# Side-chain replacements in a minibinder against MraZ

The target is the transcriptional regulator MraZ from Bacteroidota.

Target sequence: MFLGEYRAKLDSKGRVCFPAPLRRQDDSEVRGSYVLKRGAFGKHLVIYTSEEFYRQVELVKAQVNRYSKEGDAFIREFYKNTEEQVLDPSDRLLLSKRNLEFLGGGSEVVFLGRGDSLEIWSAAEYDRAQMDPEAYAALTEKMLGDAKGMEG

Starting binder sequence: SEAQMAEIEMQLKSLQERLIELHARLRKQPRGSEEAKRLAREIREVFRQAMDLRDQLEELAEAMQ

Backbone model:
């Protein structure tokens, strides 16, 4: 279960230290092996443990008919721009040139724990995307409401 | 060069199928068992192979630019 927000600096080769607190939260059998995907709703990457990614692959295979045109296209896109990464001996994650371009540049990134996965954002894009407190309060009420609203 | 890229893409697909099988086997093992540790080592090795193939694919794609 990944929780927390951590800033880190990219080196000149596109490597970034995987935050130690998040590293300690990885209890998977295949520690230090991750799959990177592009975020569906923003300019960020999503990082899965190997086990979580391949659990999702099983769900996709069970729910998507690969012998239909739409299913085949979805599976192609699902795997497109995925990257297998193993942390180096210094616990650094290499971001490919293509993924660095996708993030939008800069030398600082933010790692955000999302429970079963992580996100990586450029720091500039992360700061720009922050919701102000009043907007978050309104969204919280809309999404969670009191117990009466959640039951109804 | 396009033939080389297609060959690498086929190899990556084969590694992904292997990773699916290895993870299915891993899920059946008790956590921390000797078989789980062995499968985890094999999975990490396949990850390294996939990384190497993706590096080759990027180099070929850049060479075509």
């Amino acid at each position: 279960m990944f929780l927390g927000e951590y800033r880190a600096k990219l080196d000149s080769k596109g490597r970034v230290c995987f935050p130690a607190p998040l590293r300690r939260q990885d209890d998977s059998e295949v520690r230090g092996s991750y799959v990177l995907k592009r975020g569906a709703f923003g300019k960020h990457l999503v990082i899965y443990t190997s086990e979580e990614f391949y659990r999702q692959v099983e769900l996709v295979k069970a729910q998507v008919n690969r012998y239909s045109k739409e299913g085949d296209a979805f599976i192609r896109e699902f795997y497109k721009n995925t990257e297998e990464q193993v942390l180096d001996p210094s616990d650094r994650l290499l971001l490919s040139k293509r993924n660095l371009e996708f993030l939008g540049g800069g030398s600082e990134v933010v790692f955000l724990g999302r429970g079963d996965s992580l996100e990586i954002w450029s720091a500039a894009e992360y700061d720009r995307a922050q919701m102000d407190p009043e907007a978050y309060a309104a969204l919280t009420e809309k999404m969670l409401g009191d117990a009466k609203g959640m039951e109804g | 060069s396009e033939a080389q890229m297609a060959e690498i893409e086929m190899q990556l697909k084969s590694l992904q199928e292997r990773l699916i099988e290895l993870h299915a086997r891993l899920r059946k093992q008790p956590r921390g068992s000797e078989e789980a540790k062995r499968l985890a080592r094999e999975i990490r090795e396949v990850f390294r192979q996939a990384m190497d193939l993706r590096d080759q694919l990027e180099e070929l794609a850049e060479a075509m630019q």

All structures and effects on binding described here are inferred from computed predictions rather than measured.

## Helix 1 and the target surface around Y54

Candidate 1, Q16->R/I20->V/A40->E, is evaluated for its effect on binding, and the predicted call is unfavorable. Binder R16 forms a salt bridge with target E84, which glutamine only grazed, and the smaller V20 still meets target Y54 and V57. Binder position 40 trades target V30 for E29, pairing acid with acid, which may offset the new bridge. The starting design remains the incumbent.

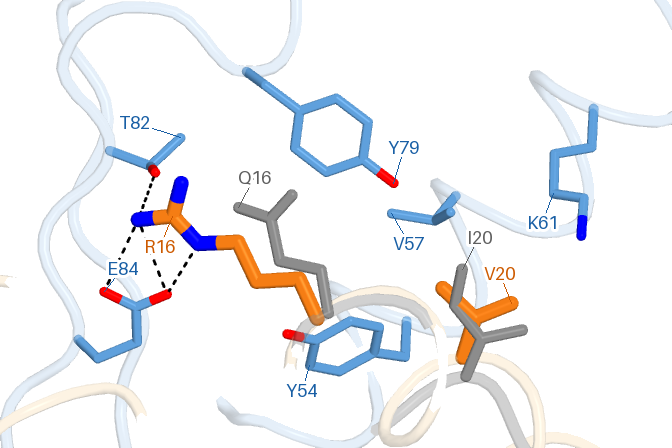
I20->V and Q16->R near target Y54, V57 and E84, with old side chains gray, new ones orange and target residues blue. Here and below, any dashes link polar atoms that lie close in one sampled model; the description keeps to bonds found in a majority of the models.

With Q16->R/A40->E/A61->E, the binder is predicted to bind much less tightly. Binder R16 engages target Y79, T82 and E84, and binder E61 gains a salt bridge to target R98. These contacts look useful, but binder E40 again lies against target E29, now alongside V30. Repulsion there is a plausible cost, although no candidate isolates it.

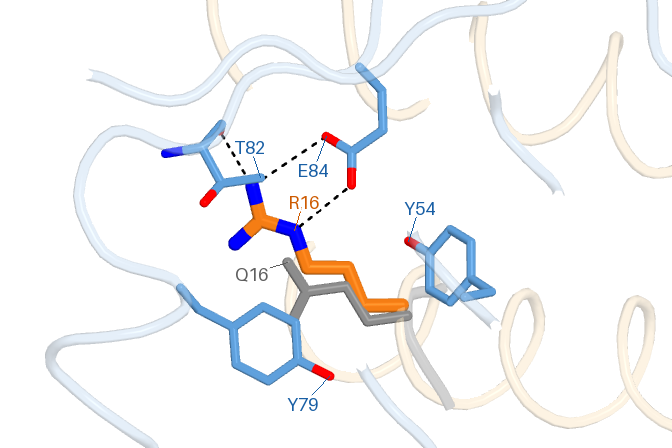
Q16->R with target Y54, Y79, T82 and E84.

In the presence of I20->V/L26->A/A50->G, modelled binding appears greatly diminished. The binder adopts a different pose: its position 20 leaves target Y54 and V57, position 26 moves from target E29 and E51 to V30, and position 50 leaves target E84. Every replacement removes nonpolar bulk, and glycine also tends to weaken a helix, so the original fit may lack support.

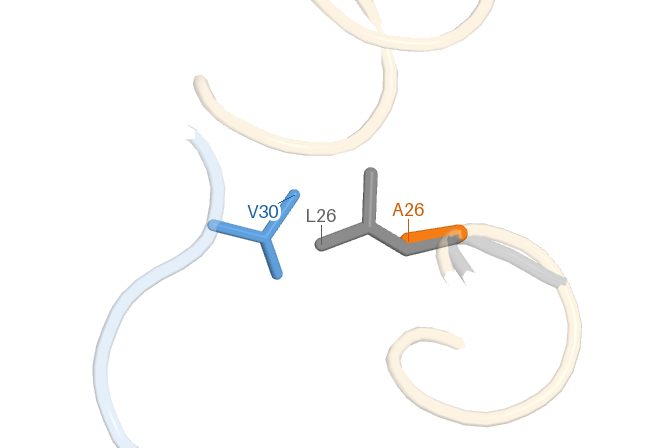
L26->A near target V30, with the old binder laid onto the new pose.

Predicted affinity following I20->Y/H23->T/L26->K/R48->I, with the incumbent as reference, decreases sharply. No reliable binding arrangement emerges. In the incumbent, H23 hydrogen-bonds to target S50 and rests against E51 and Y54, flanked by the binder's I20 and L26. The shorter threonine may not span that site, but the individual effects cannot be separated.

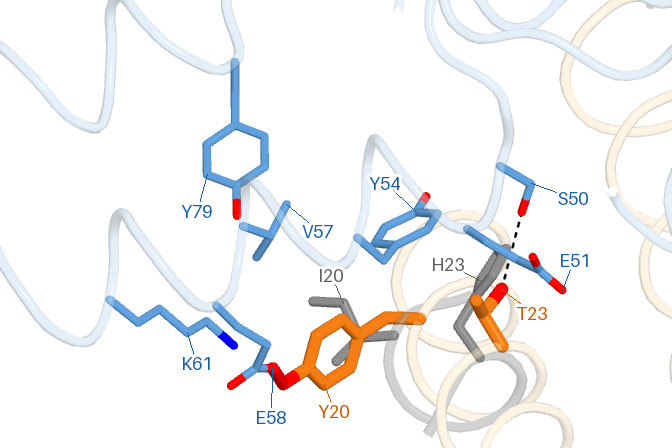
I20->Y and H23->T with target S50, E51, Y54 and V57.

## The E29–R31 loop and the E84 region of the target

In this model, Q16->R/E17->D/R44->Q/E62->D appears to leave the binder better at binding the target. Binder R16 bridges to target E84, this time with position 40 still alanine. Binder Q44 hydrogen-bonds to the backbone of target R31, where arginine made only glancing contact. Neither new aspartate holds a steady contact, so R16 and Q44 are the likelier contributors. All four replacements are carried forward in the new incumbent.

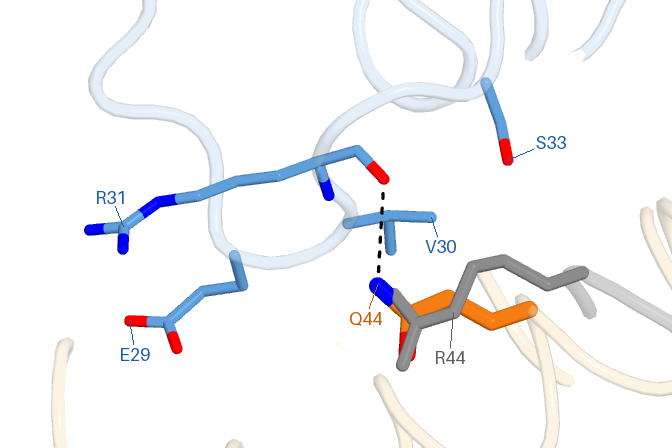
R44->Q with target E29, V30, R31 and S33.

If L19->D/A24->G/L26->F/E58->D goes ahead, the incumbent is expected to be by far the better binder. The candidate has no dependable placement. Aspartate puts a charge where binder L19 covered target Y54, and phenylalanine adds bulk where binder L26 met target E29 and E51. Shortening binder E58 may also compromise its salt bridge to target R98.

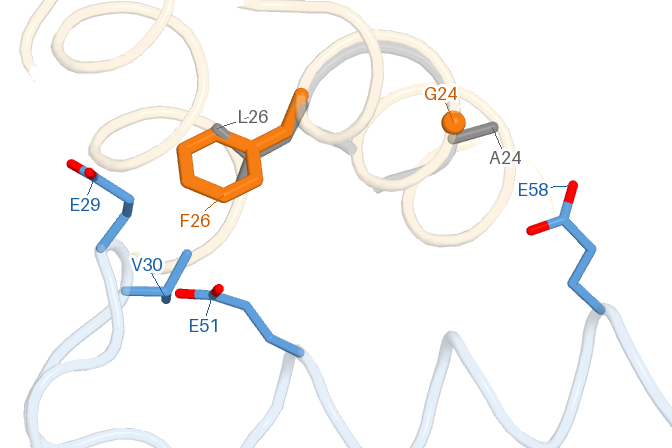
L26->F and A24->G near target E29, V30, E51 and E58, with the candidate laid onto the earlier design's pose.

R16->L/L19->M/A50->S receives an unfavorable prediction for binding. Binder L16 lies against target Y54 and Y79 but gives up the salt bridge to E84. Binder M19 keeps the contact with target Y54, and binder S50 adds a hydrogen bond to target E84. These neutral contacts apparently do not make up for the charge pair.

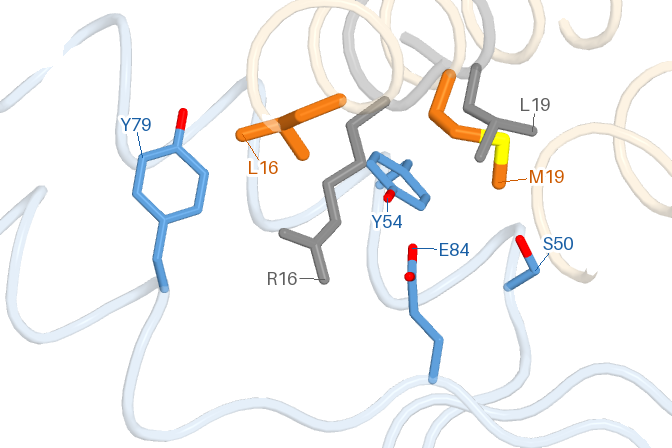
R16->L and L19->M with target S50, Y54, Y79 and E84.

## Helix 2 and the target strands

With L26->I/A40->M/F47->H/M51->F, the modelled binder holds the target far less tightly. Binder H47 hydrogen-bonds to target S50 and the Q85 backbone but loses phenylalanine's contacts with V35 and V86. Binder F51 leaves target E84 and V86 for L94, keeping Q85. Binder I26 loses target E51, while M40 adds target V30. Poorer nonpolar coverage of the strands may outweigh the new bonds.

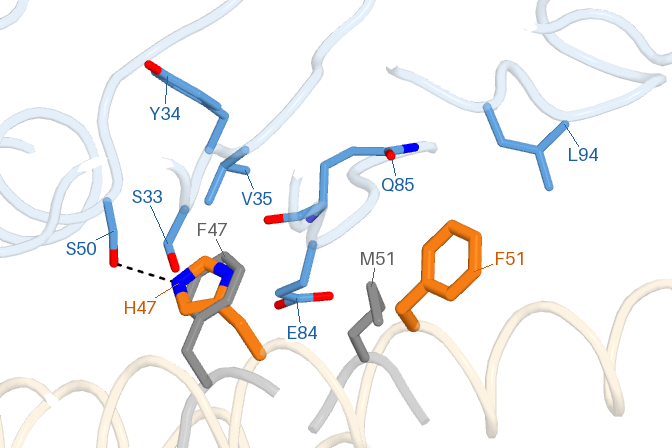
F47->H and M51->F with target S33, Y34, V35, S50, Q85 and L94.

In the presence of A36->V/F47->V/E58->K, predicted binding is diminished. Binder V47 touches target E84, Q85 and V86 but no longer reaches S33, Y34, V35 or S50, which suggests it is too short. Binder K58 forfeits the salt bridge to target R98 and finds no other partner. Closer contact between binder V36 and target E29 does not compensate.

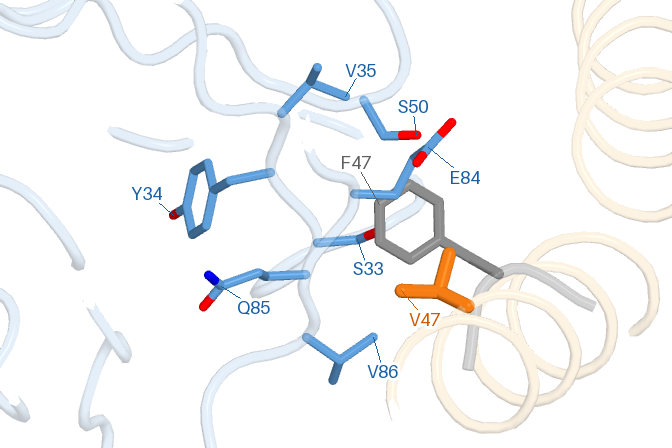
F47->V with target S33, Y34, V35, S50, E84 and V86.

Computed affinity following R31->N/G32->K/F47->L/M51->L falls far below the incumbent's. The pose shifts, and binder H23 loses its hydrogen bond to target S50. Like valine, binder L47 misses target S33 through V35 and S50, while L51 loses target Q85. In the binder's loop, N31 drops the bond to the target D27 backbone, although K32 preserves the backbone bond to target E29.

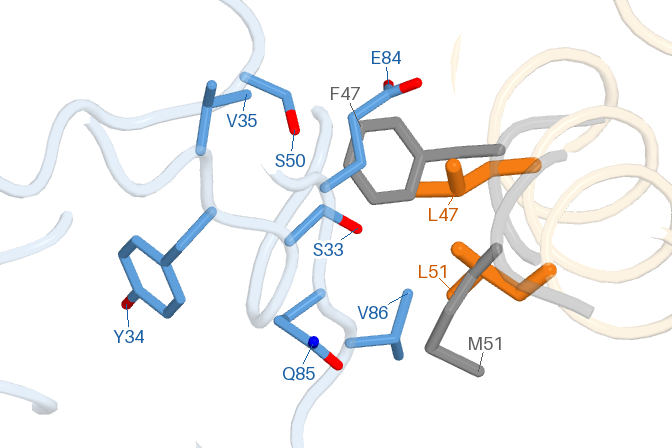
F47->L and M51->L with target S33, Y34, S50, E84, Q85 and V86.

In this model, R16->Q/L19->E/R54->E leaves the binder much worse at binding. No trustworthy complex is obtained. Both binder arginines that paired with target E84 are gone, and the glutamate at 54 would face the acidic target E83 and E84. Repulsion is a reasonable inference, compounded by an acid replacing the leucine that covered target Y54.

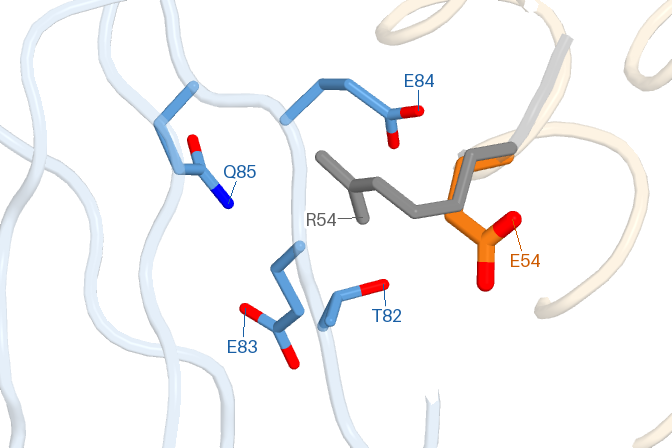
R54->E near target T82, E83, E84 and Q85, with the candidate laid onto the earlier design's pose.

If I20->K/L26->K/F47->W/R48->I goes ahead, the incumbent is predicted to remain much the stronger binder. Binder K26 gains salt bridges to target E29 and E51, but K20 brings positive charge close to target K61. Binder W47 reaches target Y54 and the Q85 backbone while losing V86, which position 48 only brushes before or after. Binder H23 loses its bond to target S50, possibly crowded by the larger ring.

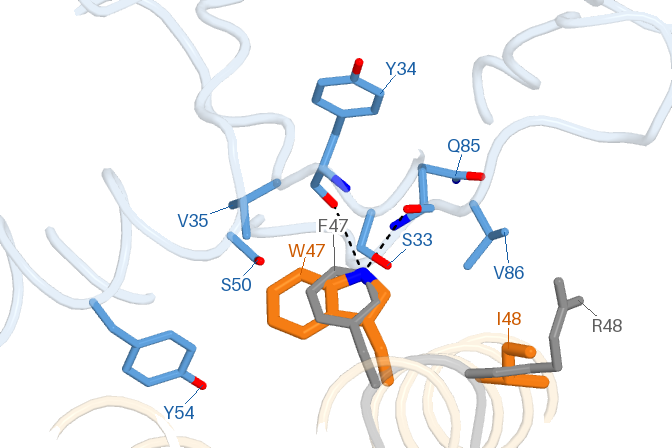
F47->W and R48->I with target S33, Y34, V35, S50, Y54 and V86.

## Polar contacts around the strands

R27->G/A40->I/R54->N is assessed for binding, and the computed call is strongly unfavorable. Glycine removes the salt bridge from binder R27 to target E58. Binder N54 hydrogen-bonds to target E84 but lacks arginine's charge pair, its bond to the E84 backbone and its contact with E83. Binder I40 adds contact with target V30, apparently too little to balance these losses.

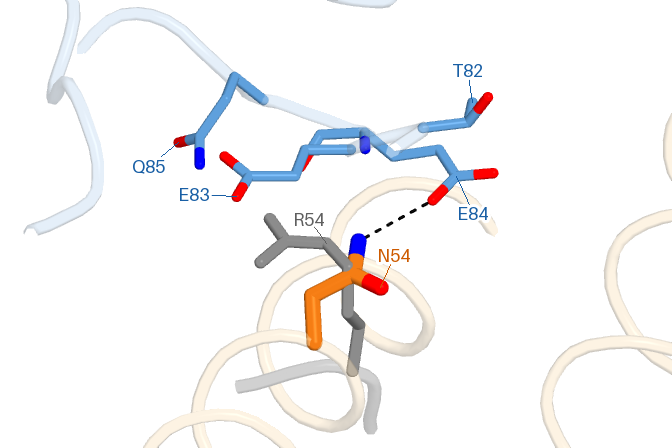
R54->N with target T82, E83, E84 and Q85.

With R16->T/I20->Y/R31->H/F47->N, the binder is expected to bind far less tightly. Binder N47 keeps only a hydrogen bond to target S50 in place of phenylalanine's broad coverage, and T16 gives up the bridge to target E84. Binder Y20 extends to target E58 and K61, and H31 bonds to target E29 instead of D27. The exposed strand surface and missing bridge probably dominate.

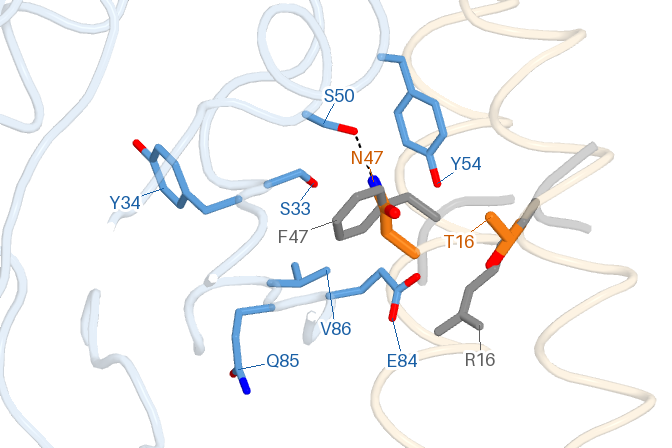
F47->N and R16->T with target S33, Y34, S50, Y54, E84 and V86.

In the presence of R16->N/R27->I/M51->V, modelled binding is greatly diminished. Binder N16 exchanges the salt bridge with target E84 for a hydrogen bond to Y54, and I27 has no lasting contact where arginine paired with target E58. Binder V51 falls short of target V86. Shorter side chains seem unable to supply either the charge or the reach.

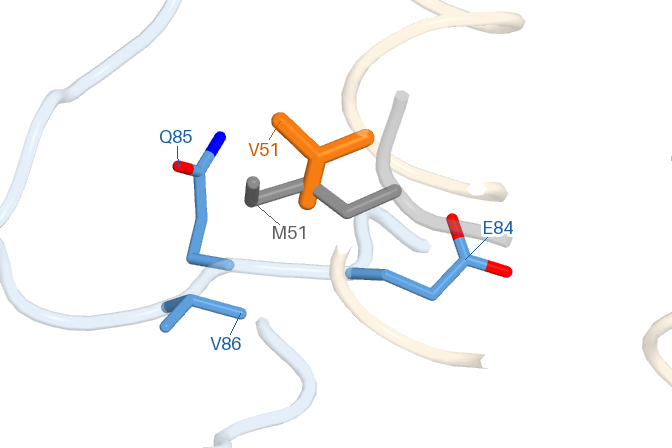
M51->V with target E84, Q85 and V86.

Predicted affinity following L19->E/A36->M/R54->N/E58->H drops steeply relative to the incumbent. The binder finds no convincing position on the target. The replacements remove its salt bridges from R54 to target E84 and from E58 to target R98. As in the earlier unplaced candidates with an acid at binder position 19, charge against target Y54 may also be costly.

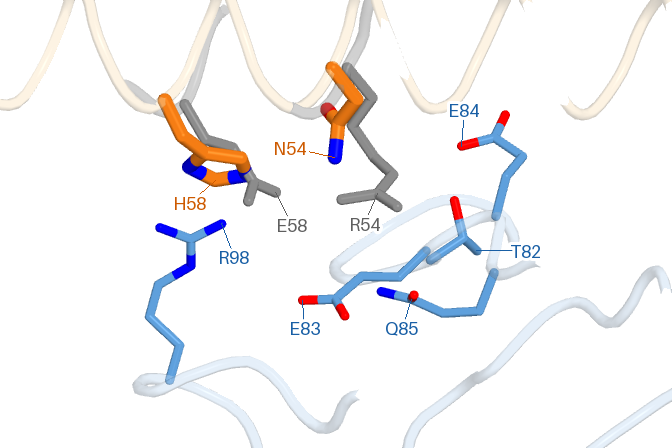
R54->N and E58->H near target E83, E84 and R98, with the candidate laid onto the earlier design's pose.

## The length of helix 2 and the K97–R98 patch

In this model, K37->R/I43->R/M51->T/D62->E makes the binder far worse at binding. Its placement is too uncertain to assign contacts. Binder K37 and D62 had no steady partners, so suspicion falls on the nonpolar sites. Arginine replaces the binder isoleucine that met target V30, and short, polar threonine replaces the methionine spanning target E84 through V86.

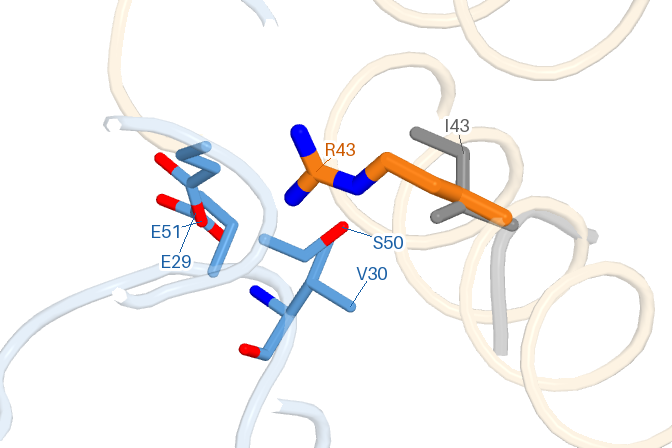
I43->R near target E29, V30, S50 and E51, with the candidate laid onto the earlier design's pose.

If F47->M/R54->H/A61->E goes ahead, the incumbent is predicted to be outperformed. Binder M47 loses target V35 and V86 but keeps S33, Y34 and S50, which valine and leucine missed. Binder H54 gives up the salt bridge yet hydrogen-bonds to both the side chain and backbone of target E84, and stays against E83. Binder E61 pairs with target R98, where alanine had no partner. The gain cannot be assigned to one replacement, and all three enter the new incumbent.

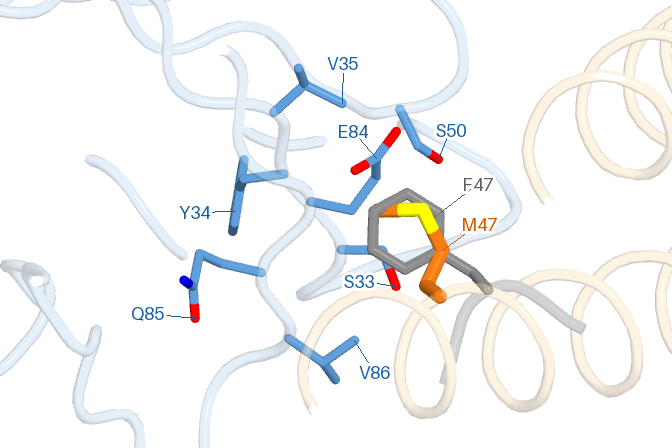
F47->M with target S33, Y34, V35, S50, E84 and V86.

H23->R/R27->H/M51->F/E58->R draws a strongly unfavorable prediction for binding. No credible complex results. Binder E58 bonded to the backbone of target K97 and R98, and arginine there would probably be repelled by these basic residues. The candidate also alters the binder side chains that held target S50, E58, Q85 and V86.

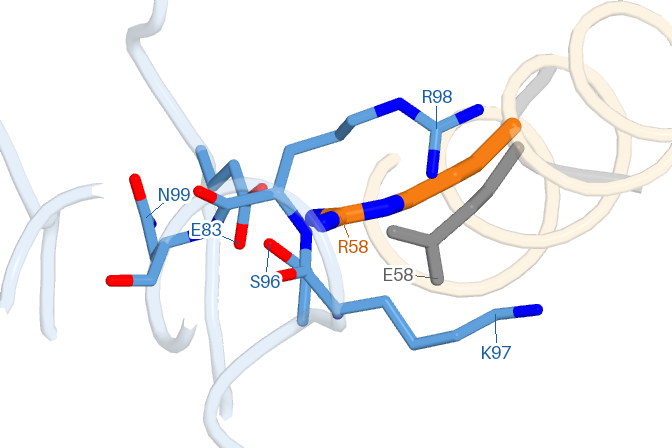
E58->R near target S96, K97 and R98, with the candidate laid onto the earlier design's pose.

## What the predictions favor against MraZ

The best design is candidate 18, which carries Q16->R/E17->D/R44->Q/F47->M/R54->H/A61->E/E62->D. It has a confidently modelled interface and is predicted to bind far better than the starting design.

Final binder sequence: SEAQMAEIEMQLKSLRDRLIELHARLRKQPRGSEEAKRLAREIQEVMRQAMDLHDQLEELEDAMQ

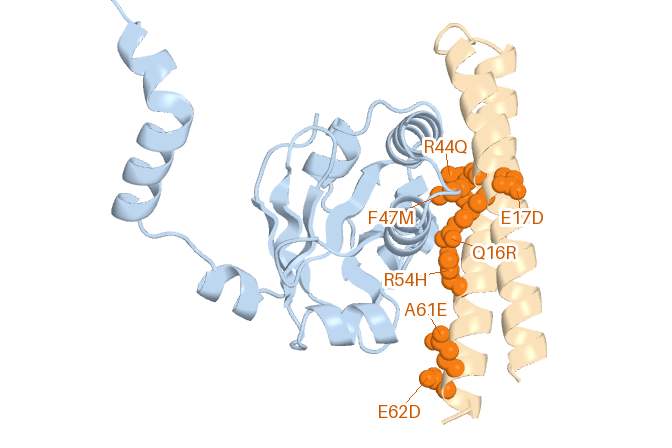
The final complex, with the target pale blue, the binder pale orange and side chains that differ from the start as orange spheres.

Because replacements always come in groups, the preferences at single positions are inferences. On helix 1, the predictions favor nonpolar L19 and I20 over target Y54, H23 bonded to target S50, and L26 against target E29 and E51. On helix 2, they favor I43 on target V30 and long, flexible methionines at 47 and 51 across the strands. Phenylalanine also serves at 47.

Around this core, the favored polar groups complement the target. Binder R16 and H54 engage target E84, binder R27 pairs with target E58, and binder R31, G32 and Q44 hold the target loop from D27 to R31. The binder's acidic E58, E61 and D62 meet target K97 and R98.

The predictions argue against acids at binder positions 19, 40 and 54, positive charge at 20, 43 and 58, and loss of the arginines at 16 and 27. They also disfavor short, branched or polar side chains at 47 and 51, tryptophan at 47 and phenylalanine at 51. A new hydrogen bond or salt bridge seldom appears to repay the loss of a well-fitted nonpolar contact.